Student: The target is a chagasin-domain protein of proteinase inhibitor family I42, from an unclassified Mesorhizobium. Where does the minibinder sit on it?

Target sequence: MANPSSAQAPTATDSEFLVSVTEADGATHVRPSNIVPLIPDSACFEWRVRLAQGDRLVSVTEVFALPAEPRQWGGIDGNEYSLSKLSGDRRVSETTMFYKPQDGWISHGWCMAEGDPIGPYSIKVLVGDRLVHKFDFSVENAPASSKR

Starting binder: GIPFGGKGGEAALLRFKLQNELNRLVMKMMKMSKEELEALKAEFEKLANEIPDDTKDELEKIYKKFYKIVVEVTDEFIEEFN

The predicted pose of the binder on its target:
């Protein structure tokens, strides 16, 4: 069990990675998964981490790595409040956010966009300067059956 | 990709917008006096109290939760002066 009173060791007690797909009729289906279909604007994912040390405000850094440069990084260009920085090859974003945990949970998510690469993705979650969890997932071409 | 964009609906877009607003507010709180923080807290307490605890409106639930979070975060900054 994590030690929630330790000032030296922010730790995760639980984690989830949720993939959502919104169908043409507007219905959204959410499930735990490590595979995200490349369905622009309709397929999204959300990582969730539960922190041991309670609900005081934390500084969270998301290090989000793609297998290739996407066509665009939505929500980062011109967005000072997210504090995002991109690697030189534009494959990795590093975003610092302030979170007030809710029952220990913090979370963030993205939706797929046209021009996002197929392949292995990762998200590292740091609280302060400590890595608390890493999510590995794949983006794959959409199933043929997604049409109606 | 796009943070919480796409077909996630009005509620998902609002949550994204409010998380971004919280980030902006925290940056401002770092530069506020205790008196300014107390005024901000009172403002957001009033906004939260204008929405009933038992509202059935999904958007109102999201706003009320956001206002309460701002109050709690502001209290954390005020405590640093004590």
């Amino acid at each position: 069990m994590a030690n929630p009173s330790s000032a030296q060791a922010p730790t995760a007690t639980d984690s989830e990675f949720l993939v959502s797909v919104t169908e043409a009729d507007g219905a959204t289906h959410v499930r735990p998964s490590n595979i995200v279909p490349l369905i622009p604007d309709s397929a999204c994912f959300e990582w969730r981490v539960r922190l041991a040390q309670g609900d005081r405000l934390v500084s969270v850094t998301e290090v989000f790595a793609l297998p290739a440069e996407p066509r665009q990084w939505g929500g980062i260009d011109g967005n000072e409040y997210s504090l995002s920085k991109l690697s030189g090859d534009r494959r990795v974003s590093e975003t610092t956010m302030f979170y007030k945990p809710q029952d220990g949970w913090i979370s963030h998510g993205w939706c797929m966009a046209e021009g996002d690469p197929i392949g292995p993705y990762s998200i590292k979650v740091l609280v302060g300067d400590r890595l608390v969890h890493k999510f590995d997932f794949s983006v794959e071409n959409a199933p043929a059956s997604s049409k109606r | 990709g796009i943070p919480f964009g796409g077909k996630g609906g009005e509620a998902a877009l609002l949550r994204f917008k409010l998380q971004n607003e919280l980030n902006r507010l925290v940056m401002k709180m770092m530069k506020m006096s205790k008196e300014e923080l107390e005024a901000l807290k009172a403002e957001f307490e009033k906004l939260a109290n204008e929405i009933p605890d038992d509202t059935k409106d999904e958007l109102e639930k999201i706003y009320k939760k956001f206002y309460k979070i701002v109050v709690e975060v502001t209290d954390e900054f005020i405590e640093e002066f004590n």

Tutor: It covers several strands and adjoining loops. The binder's helices 1 and 3 meet target L57, F98 and K100, while its N-terminal loop runs past target G74, W110 and C111. All structures and outcomes here are computed, not measured.

Student: What does R24→L do in binder helix 1?

Tutor: It is predicted to be neutral, so the starting design remains the incumbent, the best so far. Arginine rests against target Y81, while leucine finds no consistent partner. That contact apparently contributes little.

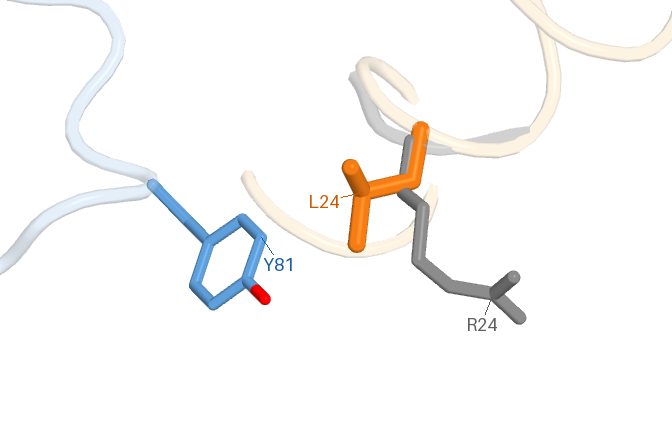
R24→L beside target Y81, with the old side chain gray, the new one orange and target residues blue. In every panel, a dashed line is a polar contact in that particular model; the text goes by what most predictions agree on, which may be fewer bonds.

Student: And M30→K, further along that helix?

Tutor: The variant scores level with the incumbent and is not kept. Methionine lies against target F98, which lysine only grazes, and binder F77 loses target L57. Neither contact seems decisive here.

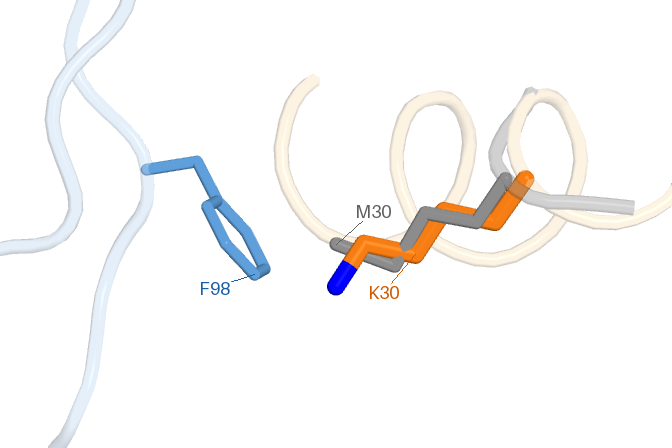
M30→K beside target F98.

Student: What about G1→K, at the binder's N-terminus?

Tutor: The predicted effect is neutral, and glycine stays. Its backbone hydrogen bond to target G74 is lost with lysine, which merely brushes target G74, G75 and W110. Binder P3 also loses contacts, though gains at binder F4 and N23 may compensate.

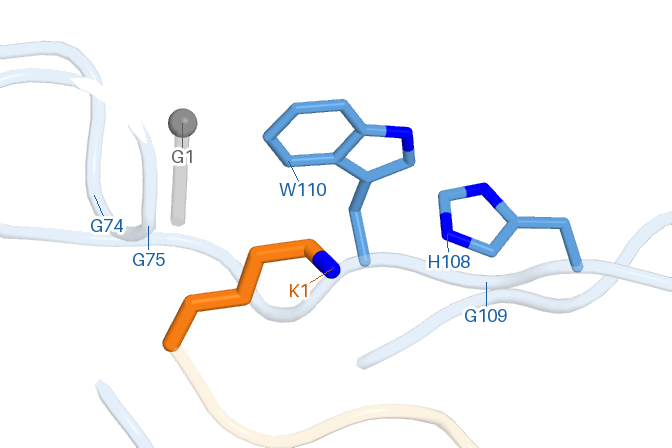
G1→K near target G74, G75 and W110, with the old binder laid onto the new pose.

Student: How does V73→L in binder helix 3 fare?

Tutor: It scores far below the incumbent. Valine touches target L57 and K100; leucine keeps only L57, and the pose shifts. Both are hydrophobic, so the likely problem is that leucine's longer, differently branched shape does not fit.

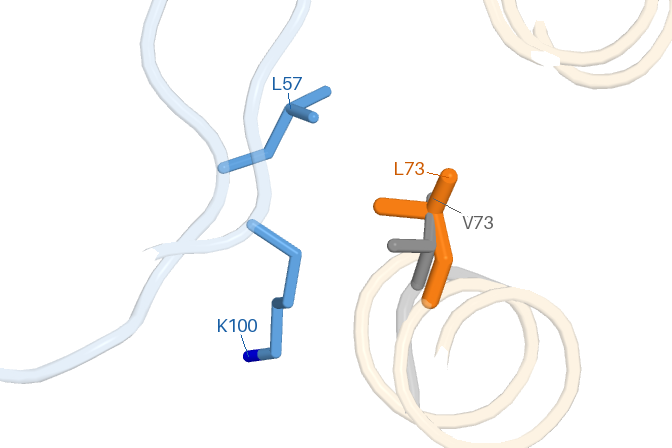
V73→L with target L57 and K100.

Student: And V26→F in helix 1?

Tutor: This is predicted to impair binding severely. Phenylalanine meets the same target residues as valine, L57 and F98, but the binder moves, presumably to accommodate the ring. Keeping the same partners does not guarantee the same fit.

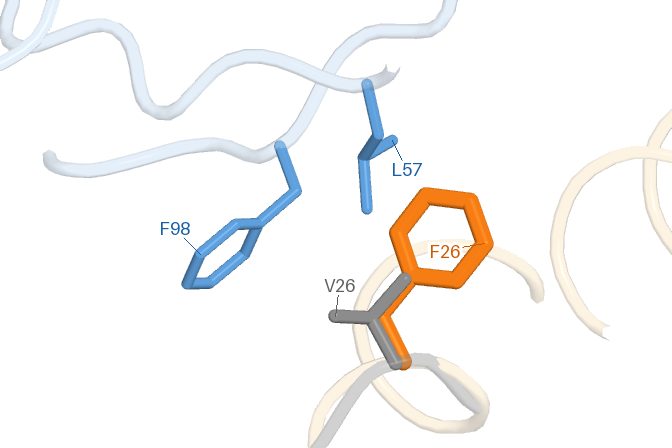
V26→F with target L57 and F98.

Student: What happens with G1→M in the terminal loop?

Tutor: It is predicted to improve binding, and this variant becomes the incumbent. Methionine retains the backbone hydrogen bond to target G74 and adds others to Q72 and D116. It also nestles among target F45, F64, L66, W73, W110, M112 and D116. That mostly nonpolar pocket plausibly suits a flexible hydrophobic side chain, whereas glycine has nothing to insert and lysine would have to bury a charge.

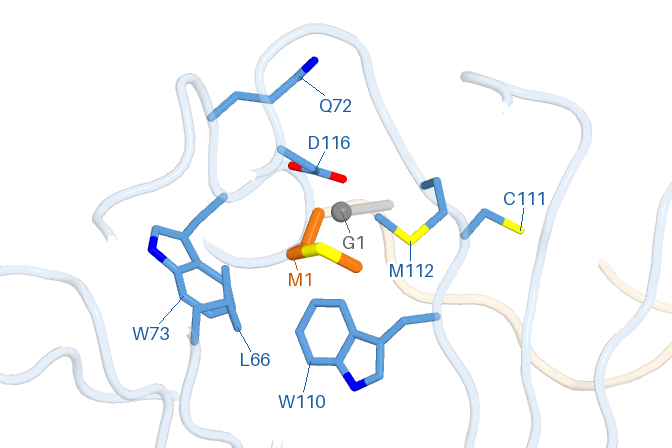
G1→M among target L66, W73, W110, M112 and D116.

Student: What does F77→L in helix 3 do on that background?

Tutor: The variant is inferior by the score and is dropped. In the incumbent, phenylalanine only skims target L57, and leucine makes no lasting contact. The ring may also support the binder's own fold, but so light a contact hardly explains the result.

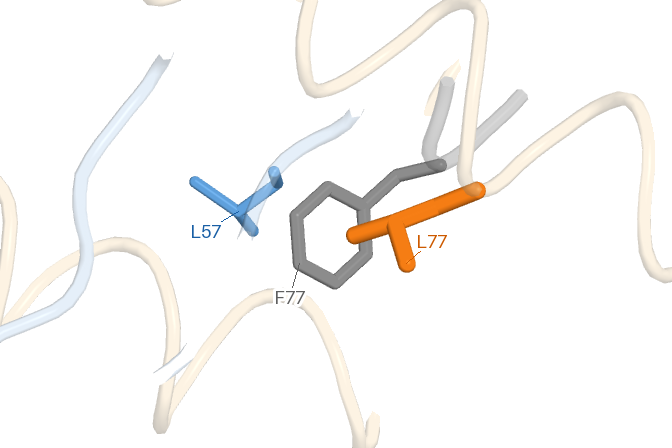
F77→L near target L57.

Student: And F4→I in the terminal loop?

Tutor: That is predicted to be neutral, so phenylalanine remains. Isoleucine gives up target C44 but still touches W110 and C111 and preserves the backbone hydrogen bond to G109. The backbone may matter more here than the ring.

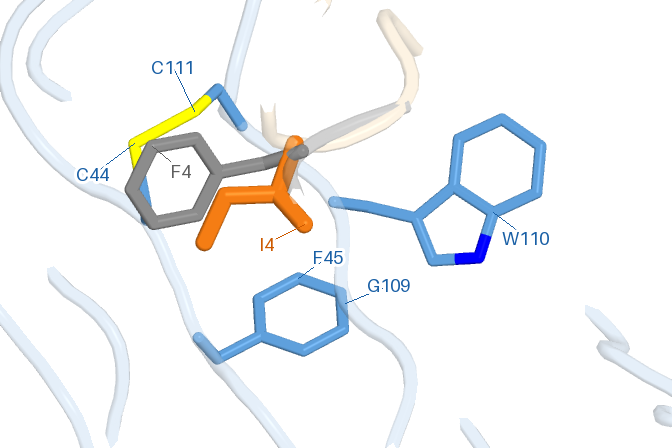
F4→I with target C44, G109, W110 and C111.

Student: How about N23→T in helix 1?

Tutor: The predicted effect is positive, and T23 joins M1 in the incumbent. Like asparagine, threonine touches target M97 and hydrogen-bonds to the backbone of target F98, but it adds packing against target L83 and F98. Its hydroxyl and methyl groups seem suited to a polar backbone flanked by nonpolar side chains.

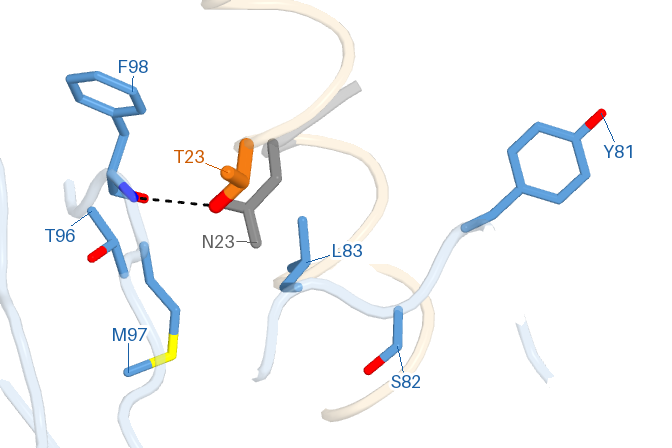
N23→T with target L83, M97 and F98.

Student: What comes of K7→Y in the binder's loop?

Tutor: It scores about the same as the incumbent and is not adopted. Lysine touches target V30 in this comparison, and tyrosine reaches target S20 and T28 as well. Covering more surface need not bring a predicted benefit.

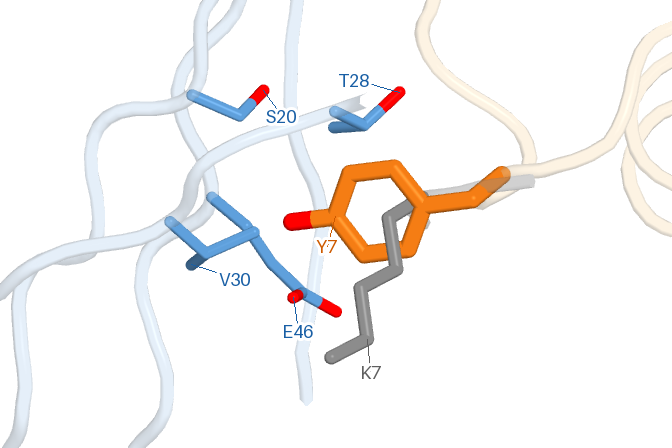
K7→Y near target S20, T28 and V30.

Student: And N20→E in helix 1?

Tutor: This variant is superior by the score, so the incumbent now carries M1, T23 and E20. Both asparagine and glutamate lean on target L83. Elsewhere, binder F16 gains target H108 and binder Q19 gains target M97, while binder T23 loses its packing against target F98. The helix may settle more favorably, but no contact reveals a role for the new charge.

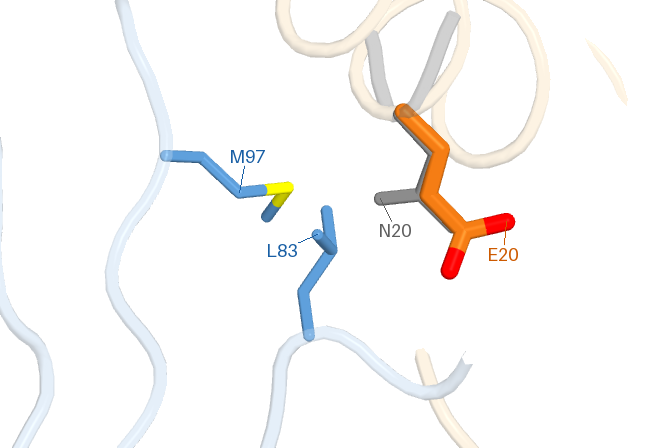
N20→E near target L83 and M97.

Student: What does V26→N do in the same helix?

Tutor: It is predicted to be strongly deleterious. Asparagine keeps target F98 but loses L57. Helix 3 loosens too: binder V73 parts from target K100, and binder E76 and F77 stop packing against target L57. Taken with the phenylalanine variant, this suggests that position 26 needs to be both compact and nonpolar.

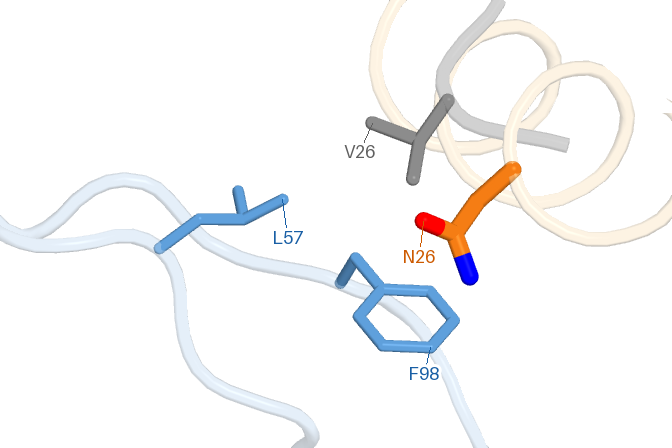
V26→N with target L57 and F98.

Student: And T23→W, also in helix 1?

Tutor: It scores below the incumbent, so threonine stays. Tryptophan spreads over target L83, T96, M97 and F98 but forfeits the hydrogen bond to the F98 backbone. Binder Q19 loses its own bond to that backbone, along with its contact to target Y99. The added packing apparently cannot repay those losses.

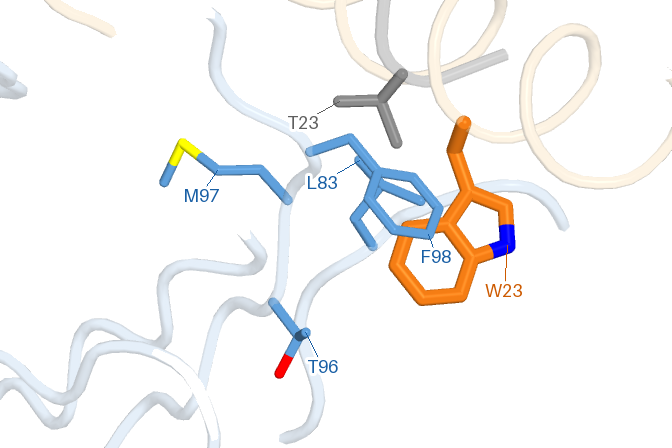
T23→W with target L83, T96, M97 and F98.

Student: What about E76→F in helix 3?

Tutor: The predicted effect is strongly negative. Glutamate lies against target R56 and L57, hydrogen-bonds to the L57 backbone and forms a salt bridge with target K100. Phenylalanine just grazes R56, and the salt bridge from binder E79 to R56 disappears too. A nonpolar ring probably cannot replace a carboxylate between these basic residues.

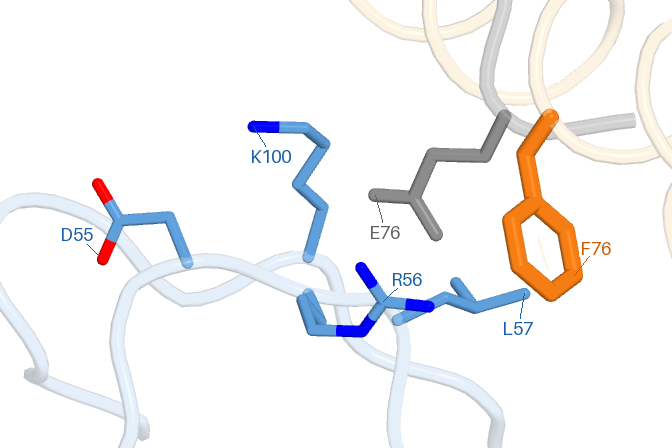
E76→F with target R56, L57 and K100.

Student: How does I2→N in the terminal loop compare?

Tutor: It is equivalent by the score, and isoleucine is retained. Asparagine loses the contact with target A113 but keeps the backbone hydrogen bond to target C111, which may be this position's main contribution.

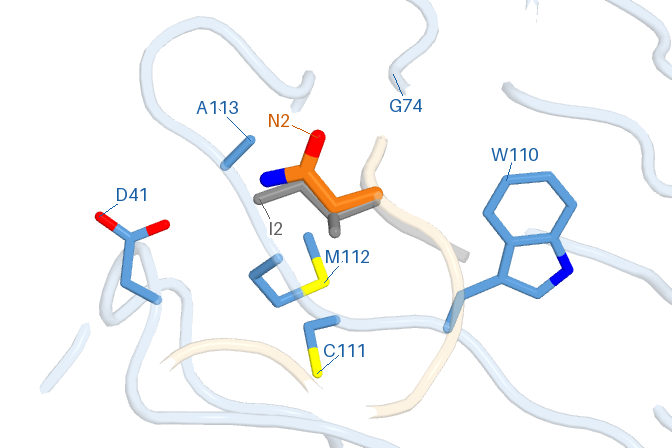
I2→N near target W110, C111 and A113.

Student: And V73→Y in helix 3?

Tutor: It is predicted to impair binding greatly. Valine fits against target L57 and K100, whereas the tyrosine variant cannot be placed reliably, so its contacts are unknown. Limited room would account for both this result and the one for leucine.

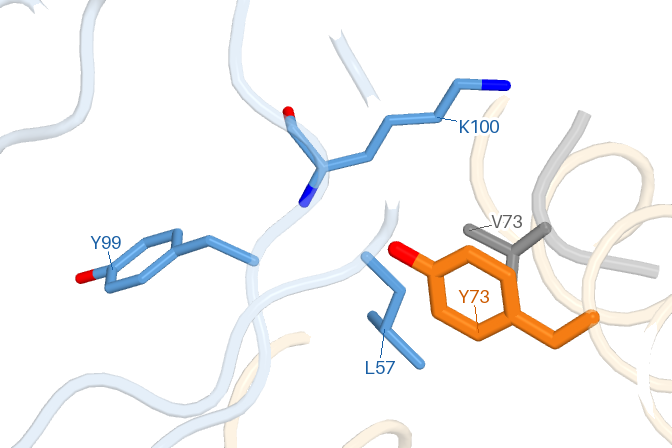
V73→Y with target L57, Y99 and K100.

Student: Which design is best overall?

Tutor: The one combining G1→M, N20→E and N23→T. It scores far above the starting design, and its interface is predicted with confidence.

Final binder: MIPFGGKGGEAALLRFKLQEELTRLVMKMMKMSKEELEALKAEFEKLANEIPDDTKDELEKIYKKFYKIVVEVTDEFIEEFN

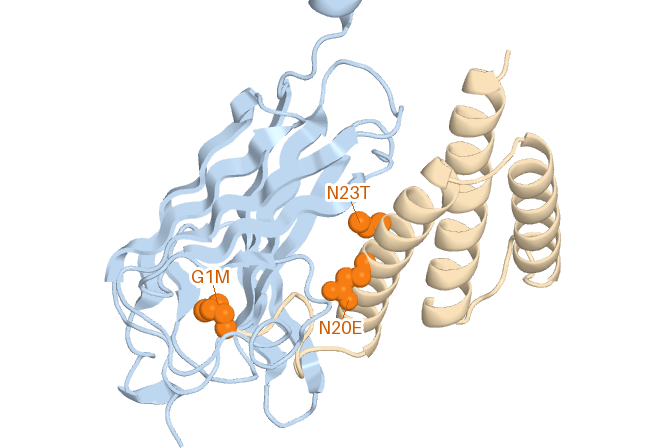
The final complex, with the target pale blue, the binder pale orange and side chains that differ from the start as orange spheres.

Student: So what does this target want from a binder?

Tutor: In the terminal loop, the predictions favor a hydrophobic side chain, here methionine, at binder position 1, filling the pocket around target W73 and W110. Binder positions 2 and 4 supply backbone hydrogen bonds to target C111 and G109 and tolerate the replacements tried, as do positions 7, 24 and 30.

On the helices, they favor compact, nonpolar valines at binder positions 26 and 73 around target L57, and a small hydrogen-bonding threonine at 23, which joins binder Q19 in holding the backbone of target F98. They also favor glutamate at binder 76, facing target R56 and K100, and, for less clear reasons, glutamate at 20 and phenylalanine at 77. The changes to avoid are added bulk at 26 or 73, a polar side chain at 26, and aromatic rings that displace the polar bonds at 23 or 76.